# Antibody mutations against phenylacetate-coenzyme A ligase

The target is phenylacetate-coenzyme A ligase from a Clostridiales bacterium.

Target sequence: MDKVKGRSDDMLKIRGVNVFPSQIESVIVGNDKIGGHYQLVVRREGFADTLEVKVELVDAKILESFQDIEKLKKDLQHNLETVLGIQCKITILEPKTLERFVGKAQRIVDLRSK

Starting antibody Fv, each chain numbered sequentially: VH: QVQLQESGPGLVAPSQSLSITCTVSGFELTDQVYNWVRQPPGKGLEWLGMIYSDGDPDYNSALKSRLSISKDNSKSQVFLKMNSLHTDDTARYYCARLTFSSKSYWGQGTTLTVSS VL: DIVLTQSPASLSASVGETVTITCRASGNKHVYVAWYQQKQGKSPQLLVYSTDELKDGVPSRFSGSGSGTQYSLKINSLQPEDFGSYYCQHAFVGPITFGGGTKLEIK

The two are predicted to dock like this:
Amino acid sequence: MDKVKGRSDDMLKIRGVNVFPSQIESVIVGNDKIGGHYQLVVRREGFADTLEVKVELVDAKILESFQDIEKLKKDLQHNLETVLGIQCKITILEPKTLERFVGKAQRIVDLRSK
Amino acid sequence: QVQLQESGPGLVAPSQSLSITCTVSGFELTDQVYNWVRQPPGKGLEWLGMIYSDGDPDYNSALKSRLSISKDNSKSQVFLKMNSLHTDDTARYYCARLTFSSKSYWGQGTTLTVSS
Amino acid sequence: DIVLTQSPASLSASVGETVTITCRASGNKHVYVAWYQQKQGKSPQLLVYSTDELKDGVPSRFSGSGSGTQYSLKINSLQPEDFGSYYCQHAFVGPITFGGGTKLEIK
């Protein structure tokens, strides 16, 4: 009997690496400056796929400090790279900017086949 | 195909420094994360540190004062330096991509013996 | 830092037996683990990632499971090629850590 691999219906394959939204969620919920809403955008750029992770601040007041935003972005980038093993691009948004989705698959915008 | 190949001095005297180079082929270095792991003879794996895609390192806290990790993207190389060697630093040293995702790549490792 | 306590440290079993190796994370938070096999004289090889996802090409007799602080690697119907050392690995936020390892010897 062949076993079905993992949760392929939630999975992204990026540069040969299987990326699950739950891996990204774990980093997001571990950061108290970031809300739980996120969007993943996957693109083919030249010869490589890219992953962008869009997140919302819990408090727009954080935008008043350039240093705080740069540290947050670097911290998220490093933490995601530790979990995923690949580079991703972080986009930090004001609260309530992203559309609210019910399912994890609806949070994925895959532009590689368009 | 991704390949990782470590090269180092083999034998070093106590109190001196170690330099090991990991040469990476099969993809660009700039968008990947690399780790250094060592294994003393007959013992388990010990993570030494990593280098992020942006070139910033992170280290095992117990060894941080003696470690330096850097890279040269133009040569597809990652470097490990360790100062003030002791005999218990004798181990096989690996460079690796470690991940909670489907791919993991390890070099064959290079052996360091610290002895008078 | 997260400490991974792996047990047993060594294990002897016969071909055809089923064995389970465990890995317990310190603290009380949910984590993700990977499992590696290392044969004597070789580099570690990934078996299971993201706790329960089997790497392509790994025999289906291997399986990972767990949640919270308790994680397991199960090997059904041991084969002669399964002897070696096994390590769990954690990297969530902060330093990567490995379990202490389990030597699996085939009788």

All structures and outcomes here are computed predictions, not measurements.

## The heavy-chain loops

Would asparagine in place of heavy Tyr52, which rests against the target's His78 and Glu81 and hydrogen-bonds to Thr82, hurt binding?

Yes, it is predicted to hurt badly, and the starting design remains the baseline. No reliable pose emerges. Asparagine can hydrogen-bond, but probably cannot replace the ring's broad contact with this helix.

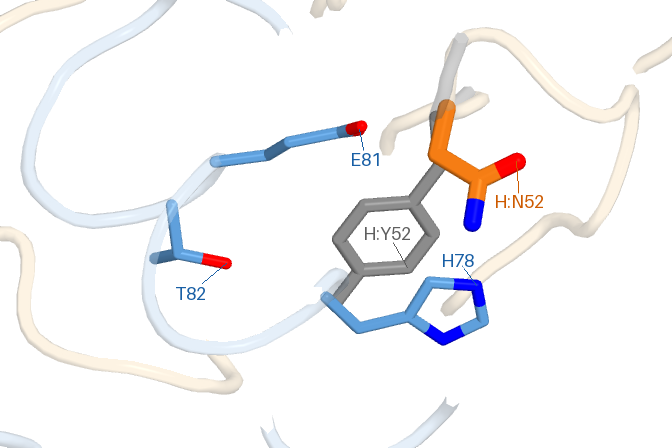
Asparagine (orange) in place of heavy Tyr52 (gray), overlaid on the earlier pose beside target His78, Glu81 and Thr82 (blue). Each close-up shows one of several predicted models, with close polar atoms joined by dashes; the description keeps to bonds found in a majority of the models.

Is there any benefit from methionine in place of heavy Gln32, which grazes the target's Gly85, plus threonine in place of heavy Ser101, which touches Val17?

No benefit or harm is predicted, so the baseline stays. Methionine brushes Gly85 and Ile86, and threonine adds Leu84, apparently too little to matter.

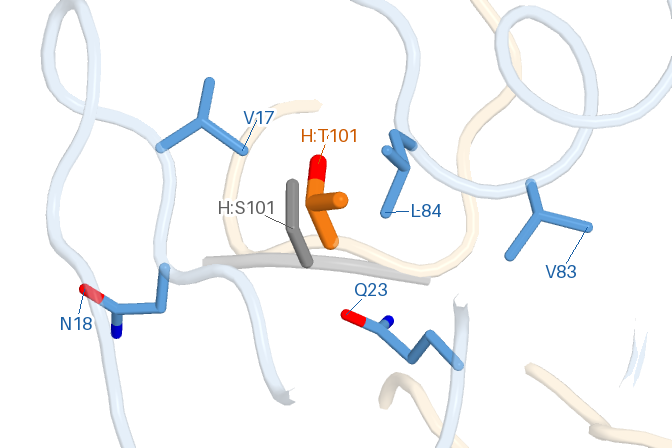
Threonine in place of heavy Ser101, near target Val17 and Leu84.

How does leucine in place of heavy Tyr52, the ring against the target's His78, Glu81 and Thr82, affect the bound state?

It is predicted to be severely destabilised, with no dependable pose. Hydrophobicity alone seems insufficient, suggesting that the ring's size and flat shape matter.

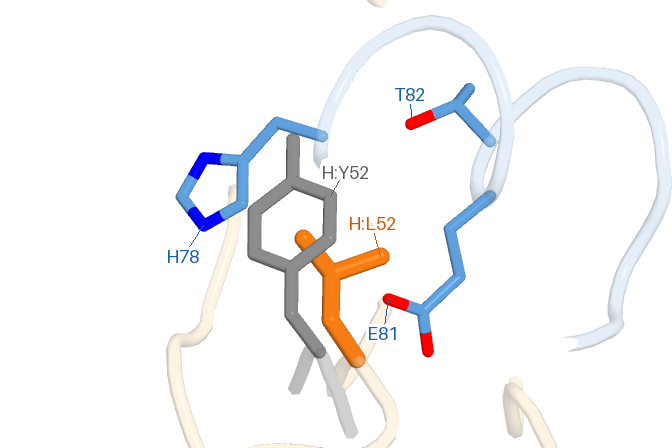
Leucine in place of heavy Tyr52, with target His78, Glu81 and Thr82.

Would a variant with arginine in place of heavy Ser102, which sits against the target's Asn18, bind less well than the baseline?

Yes, far less well in the prediction, which cannot place the antibody with confidence. There may be no room for a long, charged side chain beside this strand.

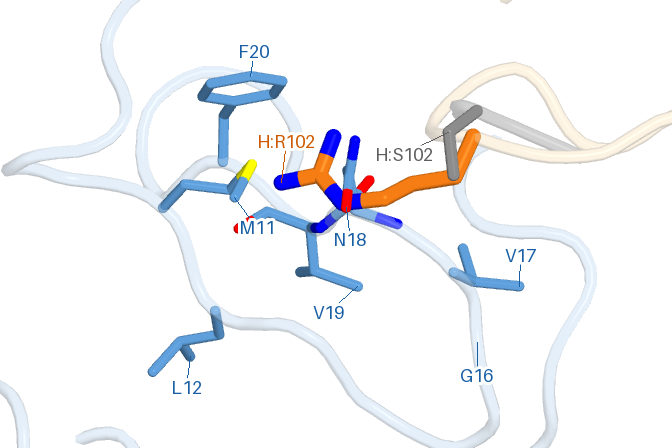
Arginine in place of heavy Ser102, overlaid on the earlier pose near target Val17, Asn18 and Val19.

Heavy Val33 touches the target's Glu81, and heavy Ser53 hydrogen-bonds to Glu81 and Gln87. Would isoleucine in place of Val33, with arginine in place of Ser53, give a better binder?

No, a much worse one is expected, without a credible pose. Both mutations add bulk near Glu81, but this round cannot separate their effects.

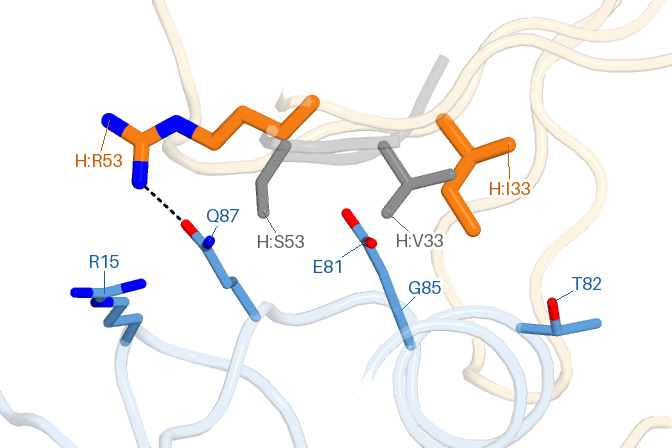
Isoleucine and arginine in place of heavy Val33 and Ser53, near target Glu81 and Gln87.

## The light chain and heavy CDR1

What happens to complex formation with tryptophan in place of light Glu53, which lies against the target's Phe20?

It is predicted to be essentially unaffected, and the mutation is set aside. Tryptophan keeps Phe20 and reaches Gly6 and Arg7, so extra contact here need not pay.

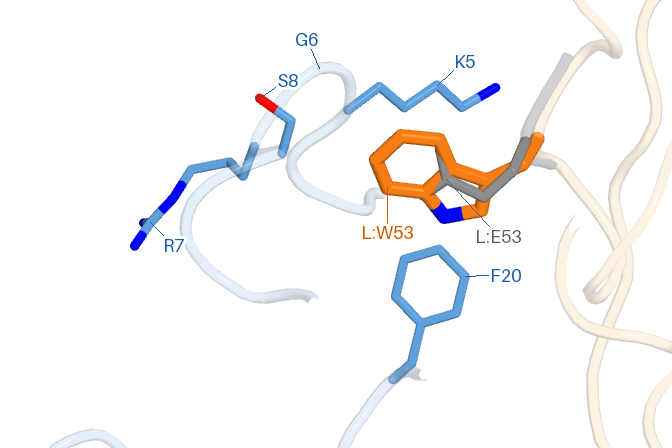
Tryptophan in place of light Glu53, with target Gly6, Arg7 and Phe20.

Heavy Gln32 grazes the target's Gly85, and light Gly94 grazes Thr82. Would tyrosine in place of Gln32, with glutamine in place of Gly94, hurt binding?

No, the pair should help, and both enter the baseline. Tyrosine packs against Ile86 and hydrogen-bonds to the Arg15 backbone, while glutamine meets Thr82 with a hydrogen bond. Heavy Val33 gains a backbone bond with Gly85, and heavy Asp31 trades its Arg15 salt bridge for a backbone hydrogen bond. Bonds from heavy Ser53 to Gln87 and heavy Phe100 to Gln23 disappear. Filling two loose spots plausibly outweighs those losses, though neither mutation can be credited alone.

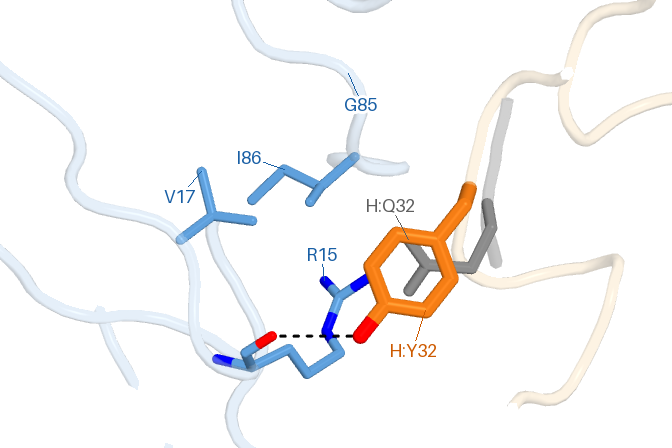
Tyrosine in place of heavy Gln32, with target Arg15, Gly85 and Ile86.

Is anything gained from phenylalanine in place of heavy Val33, which touches the target's Glu81 and shares a backbone hydrogen bond with Gly85?

No, it is a predicted liability and is dropped. The ring touches Glu81, Thr82 and Gly85, but the Gly85 bond goes, as do heavy Asp31's bonds to Arg15 and Gln87. The added bulk probably pushes the loop out of position.

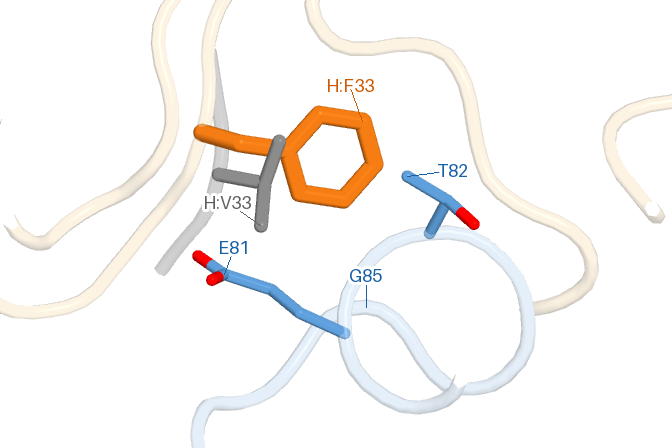
Phenylalanine in place of heavy Val33, with target Glu81, Thr82 and Gly85.

What does alanine in place of light Lys55, which has no stable contact with the target, do to the bound state?

It is predicted to be stabilised, and alanine joins the baseline. Alanine makes no steady contact either, but heavy Asp31 regains its salt bridge with the target's Arg15. The effect appears indirect, and the contacts do not reveal its cause.

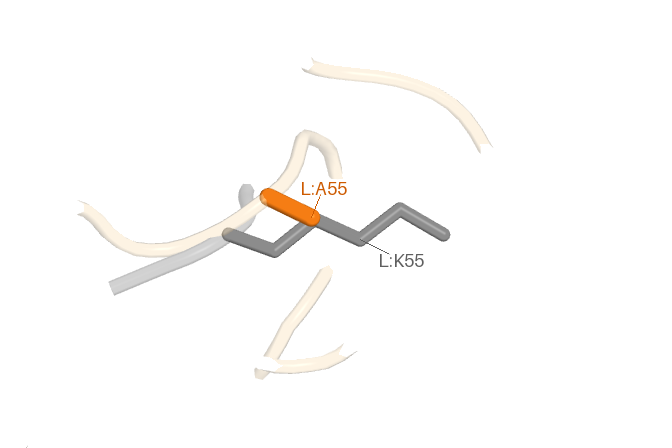
Alanine in place of light Lys55, with no target residue near enough to show.

## Around the target's Glu81

Heavy Ser53 hydrogen-bonds to the target's Glu81 through backbone and side chain, and touches Gln87. Would arginine in place of Ser53, by itself, weaken binding?

Yes, greatly, according to the prediction, and no trustworthy pose remains. Arginine could in principle pair with glutamate, but a compact hydrogen-bonding residue seems to fit better. This mutation could also account for the earlier result with isoleucine.

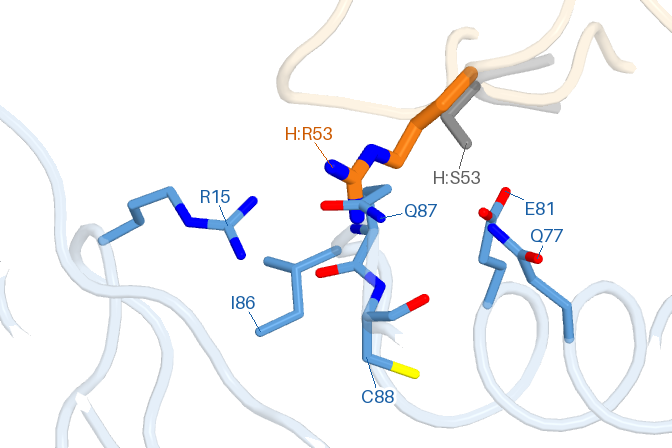
Arginine in place of heavy Ser53, overlaid on the earlier pose near target Glu81 and Gln87.

Heavy Val33 contacts the target's Glu81 and Gly85, while heavy Asp56 touches His78 and forms a salt bridge with Lys74. Would lysine in place of Val33, with glutamine in place of Asp56, make a better binder?

No, a far worse one is predicted, and its pose is uncertain. Lysine may crowd a snug site, and neutral glutamine cannot keep the salt bridge. Either or both could be responsible.

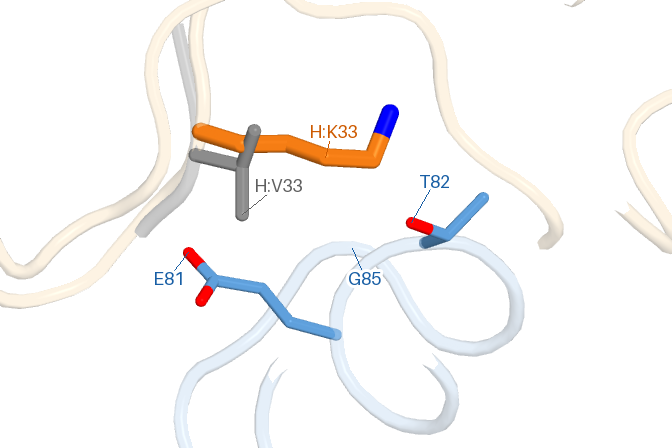
Lysine in place of heavy Val33, with target Glu81, Thr82 and Gly85.

How does complex formation respond to phenylalanine in place of heavy Tyr52, which currently rests on the target's His78 and Glu81?

Little change is predicted, and tyrosine stays. Phenylalanine keeps both contacts. Alongside asparagine and leucine, this suggests that the aromatic ring matters and the hydroxyl is dispensable.

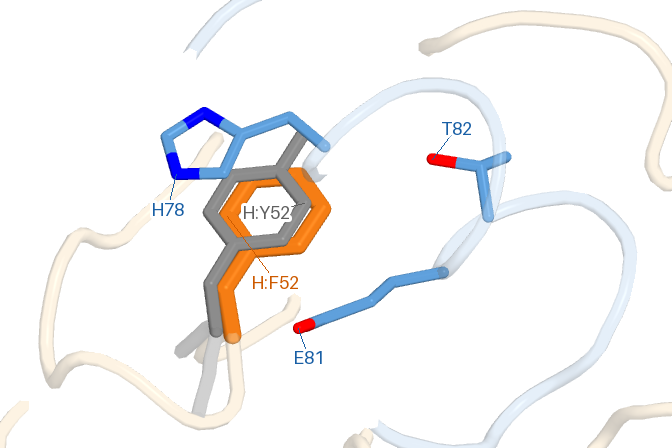
Phenylalanine in place of heavy Tyr52, with target His78, Glu81 and Thr82.

## The CDR3 loops and heavy CDR1

Heavy Thr99 lightly touches the target's Leu84 and Gly85, and light Phe92 brushes Ser26 and Val83. Would arginine in place of Thr99, with tyrosine in place of Phe92, hurt binding?

Yes, the pair is predicted to hurt and is not kept. Arginine packs against Val17 and Gly85, while tyrosine makes only glancing contacts. Heavy Asp31 loses its Arg15 salt bridge, and light Tyr32 its hydrogen bond to the Ser22 backbone. One or both mutations may shift the neighbouring loops.

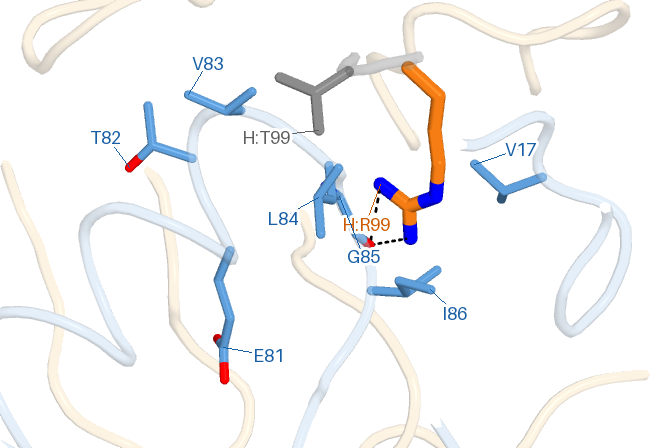
Arginine in place of heavy Thr99, near target Val17, Leu84 and Gly85.

Is there any benefit from phenylalanine in place of heavy Tyr32, which contacts the target's Arg15 and Ile86 and hydrogen-bonds to the Arg15 backbone?

Neither benefit nor harm is expected, so tyrosine remains. The hydrogen bond goes but both packing contacts survive, implying that the bond adds little.

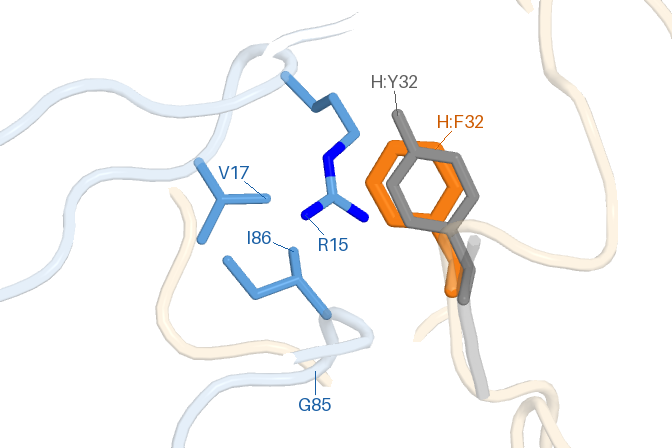
Phenylalanine in place of heavy Tyr32, with target Arg15 and Ile86.

How does glutamine in place of heavy Phe100, which leans on the target's Gln23, change the bound state?

It is predicted to be stabilised, and glutamine is carried forward. Its backbone hydrogen-bonds to Gln23 and to the Val83 backbone. Since both bonds use the binder's main chain, the slimmer, flexible side chain may simply let the loop settle closer.

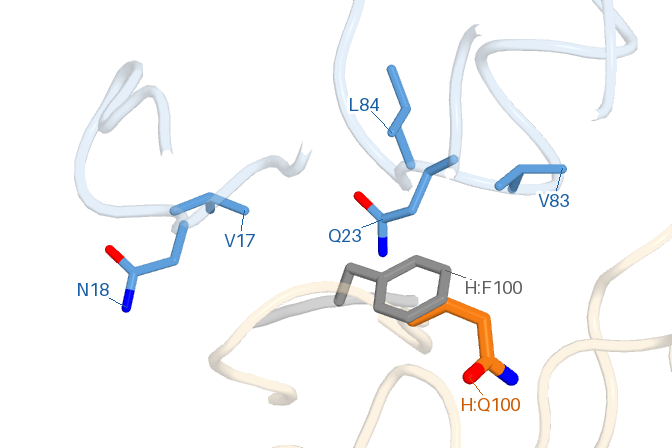
Glutamine in place of heavy Phe100, with target Gln23 and Val83.

Heavy Tyr32 contacts the target's Arg15 and Ile86, and heavy Ser102 sits against Asn18, hydrogen-bonding to its backbone. Would a variant with histidine in place of Tyr32 and alanine in place of Ser102 bind less well?

Yes, less well in the prediction, so the baseline holds. Histidine only skims Arg15, Gly85 and Ile86, and alanine skims Asn18 without the hydrogen bond. Heavy Met50 gains contact with Thr82, apparently not enough to compensate. Either mutation could explain the decline.

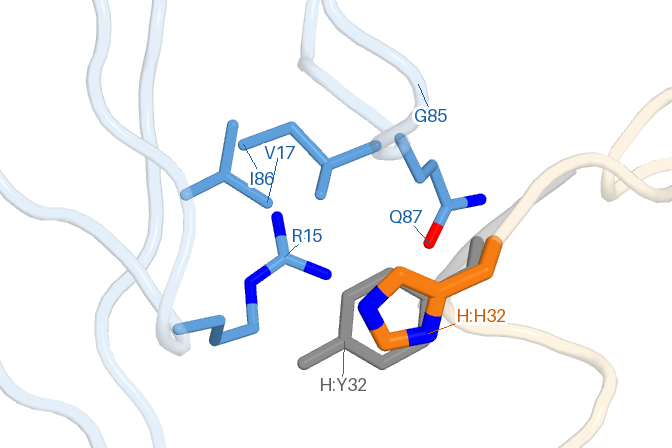
Histidine in place of heavy Tyr32, near target Arg15, Gly85 and Ile86.

## What this target wants from a binder

The best design carries heavy Tyr32 and Gln100 with light Gln94 and Ala55. It is predicted to bind far better than the start, with a confidently modelled interface.

Its sequence: VH: QVQLQESGPGLVAPSQSLSITCTVSGFELTDYVYNWVRQPPGKGLEWLGMIYSDGDPDYNSALKSRLSISKDNSKSQVFLKMNSLHTDDTARYYCARLTQSSKSYWGQGTTLTVSS VL: DIVLTQSPASLSASVGETVTITCRASGNKHVYVAWYQQKQGKSPQLLVYSTDELADGVPSRFSGSGSGTQYSLKINSLQPEDFGSYYCQHAFVQPITFGGGTKLEIK

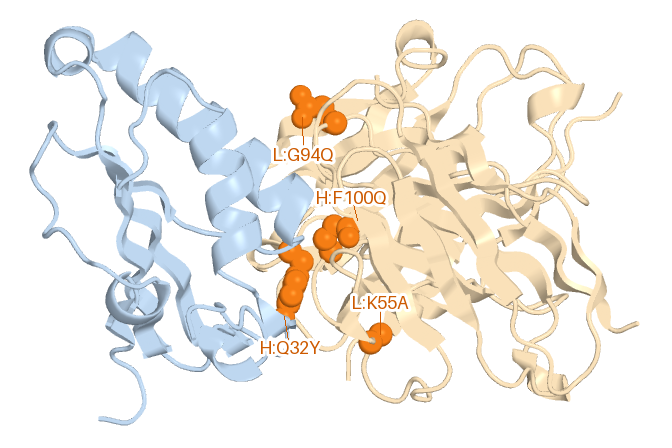
The final complex, with the target pale blue, the antibody pale orange and the mutated side chains as orange spheres.

Along the target's helix from Lys74 to Leu84, the predictions favor an aromatic ring at heavy 52 and compact residues at heavy 33 and 53, where valine and serine meet Glu81. Heavy Asp54 bonds to His78 and heavy Asp56 pairs with Lys74, though neither was tested alone.

Against the target's Arg15 and Ile86, tyrosine or phenylalanine serves at heavy 32, flanked by backbone bonds from heavy Asp31 and Val33. In heavy CDR3, the predictions favor glutamine over phenylalanine at 100 and a small residue such as serine at 102, beside the target's Asn18. The light chain supplies packing against the target's Phe20, Ser26 and Thr82. Light Ala55 appears to help indirectly, while light Gln94's contribution is uncertain, as it has no firm contact in the final model.

The predictions argue against losing the ring at heavy 52, placing arginine at heavy 53 or 102, or putting a bulky ring at heavy 33. They favor side chains that leave the loops' backbone hydrogen bonds intact over those that merely touch more of the target.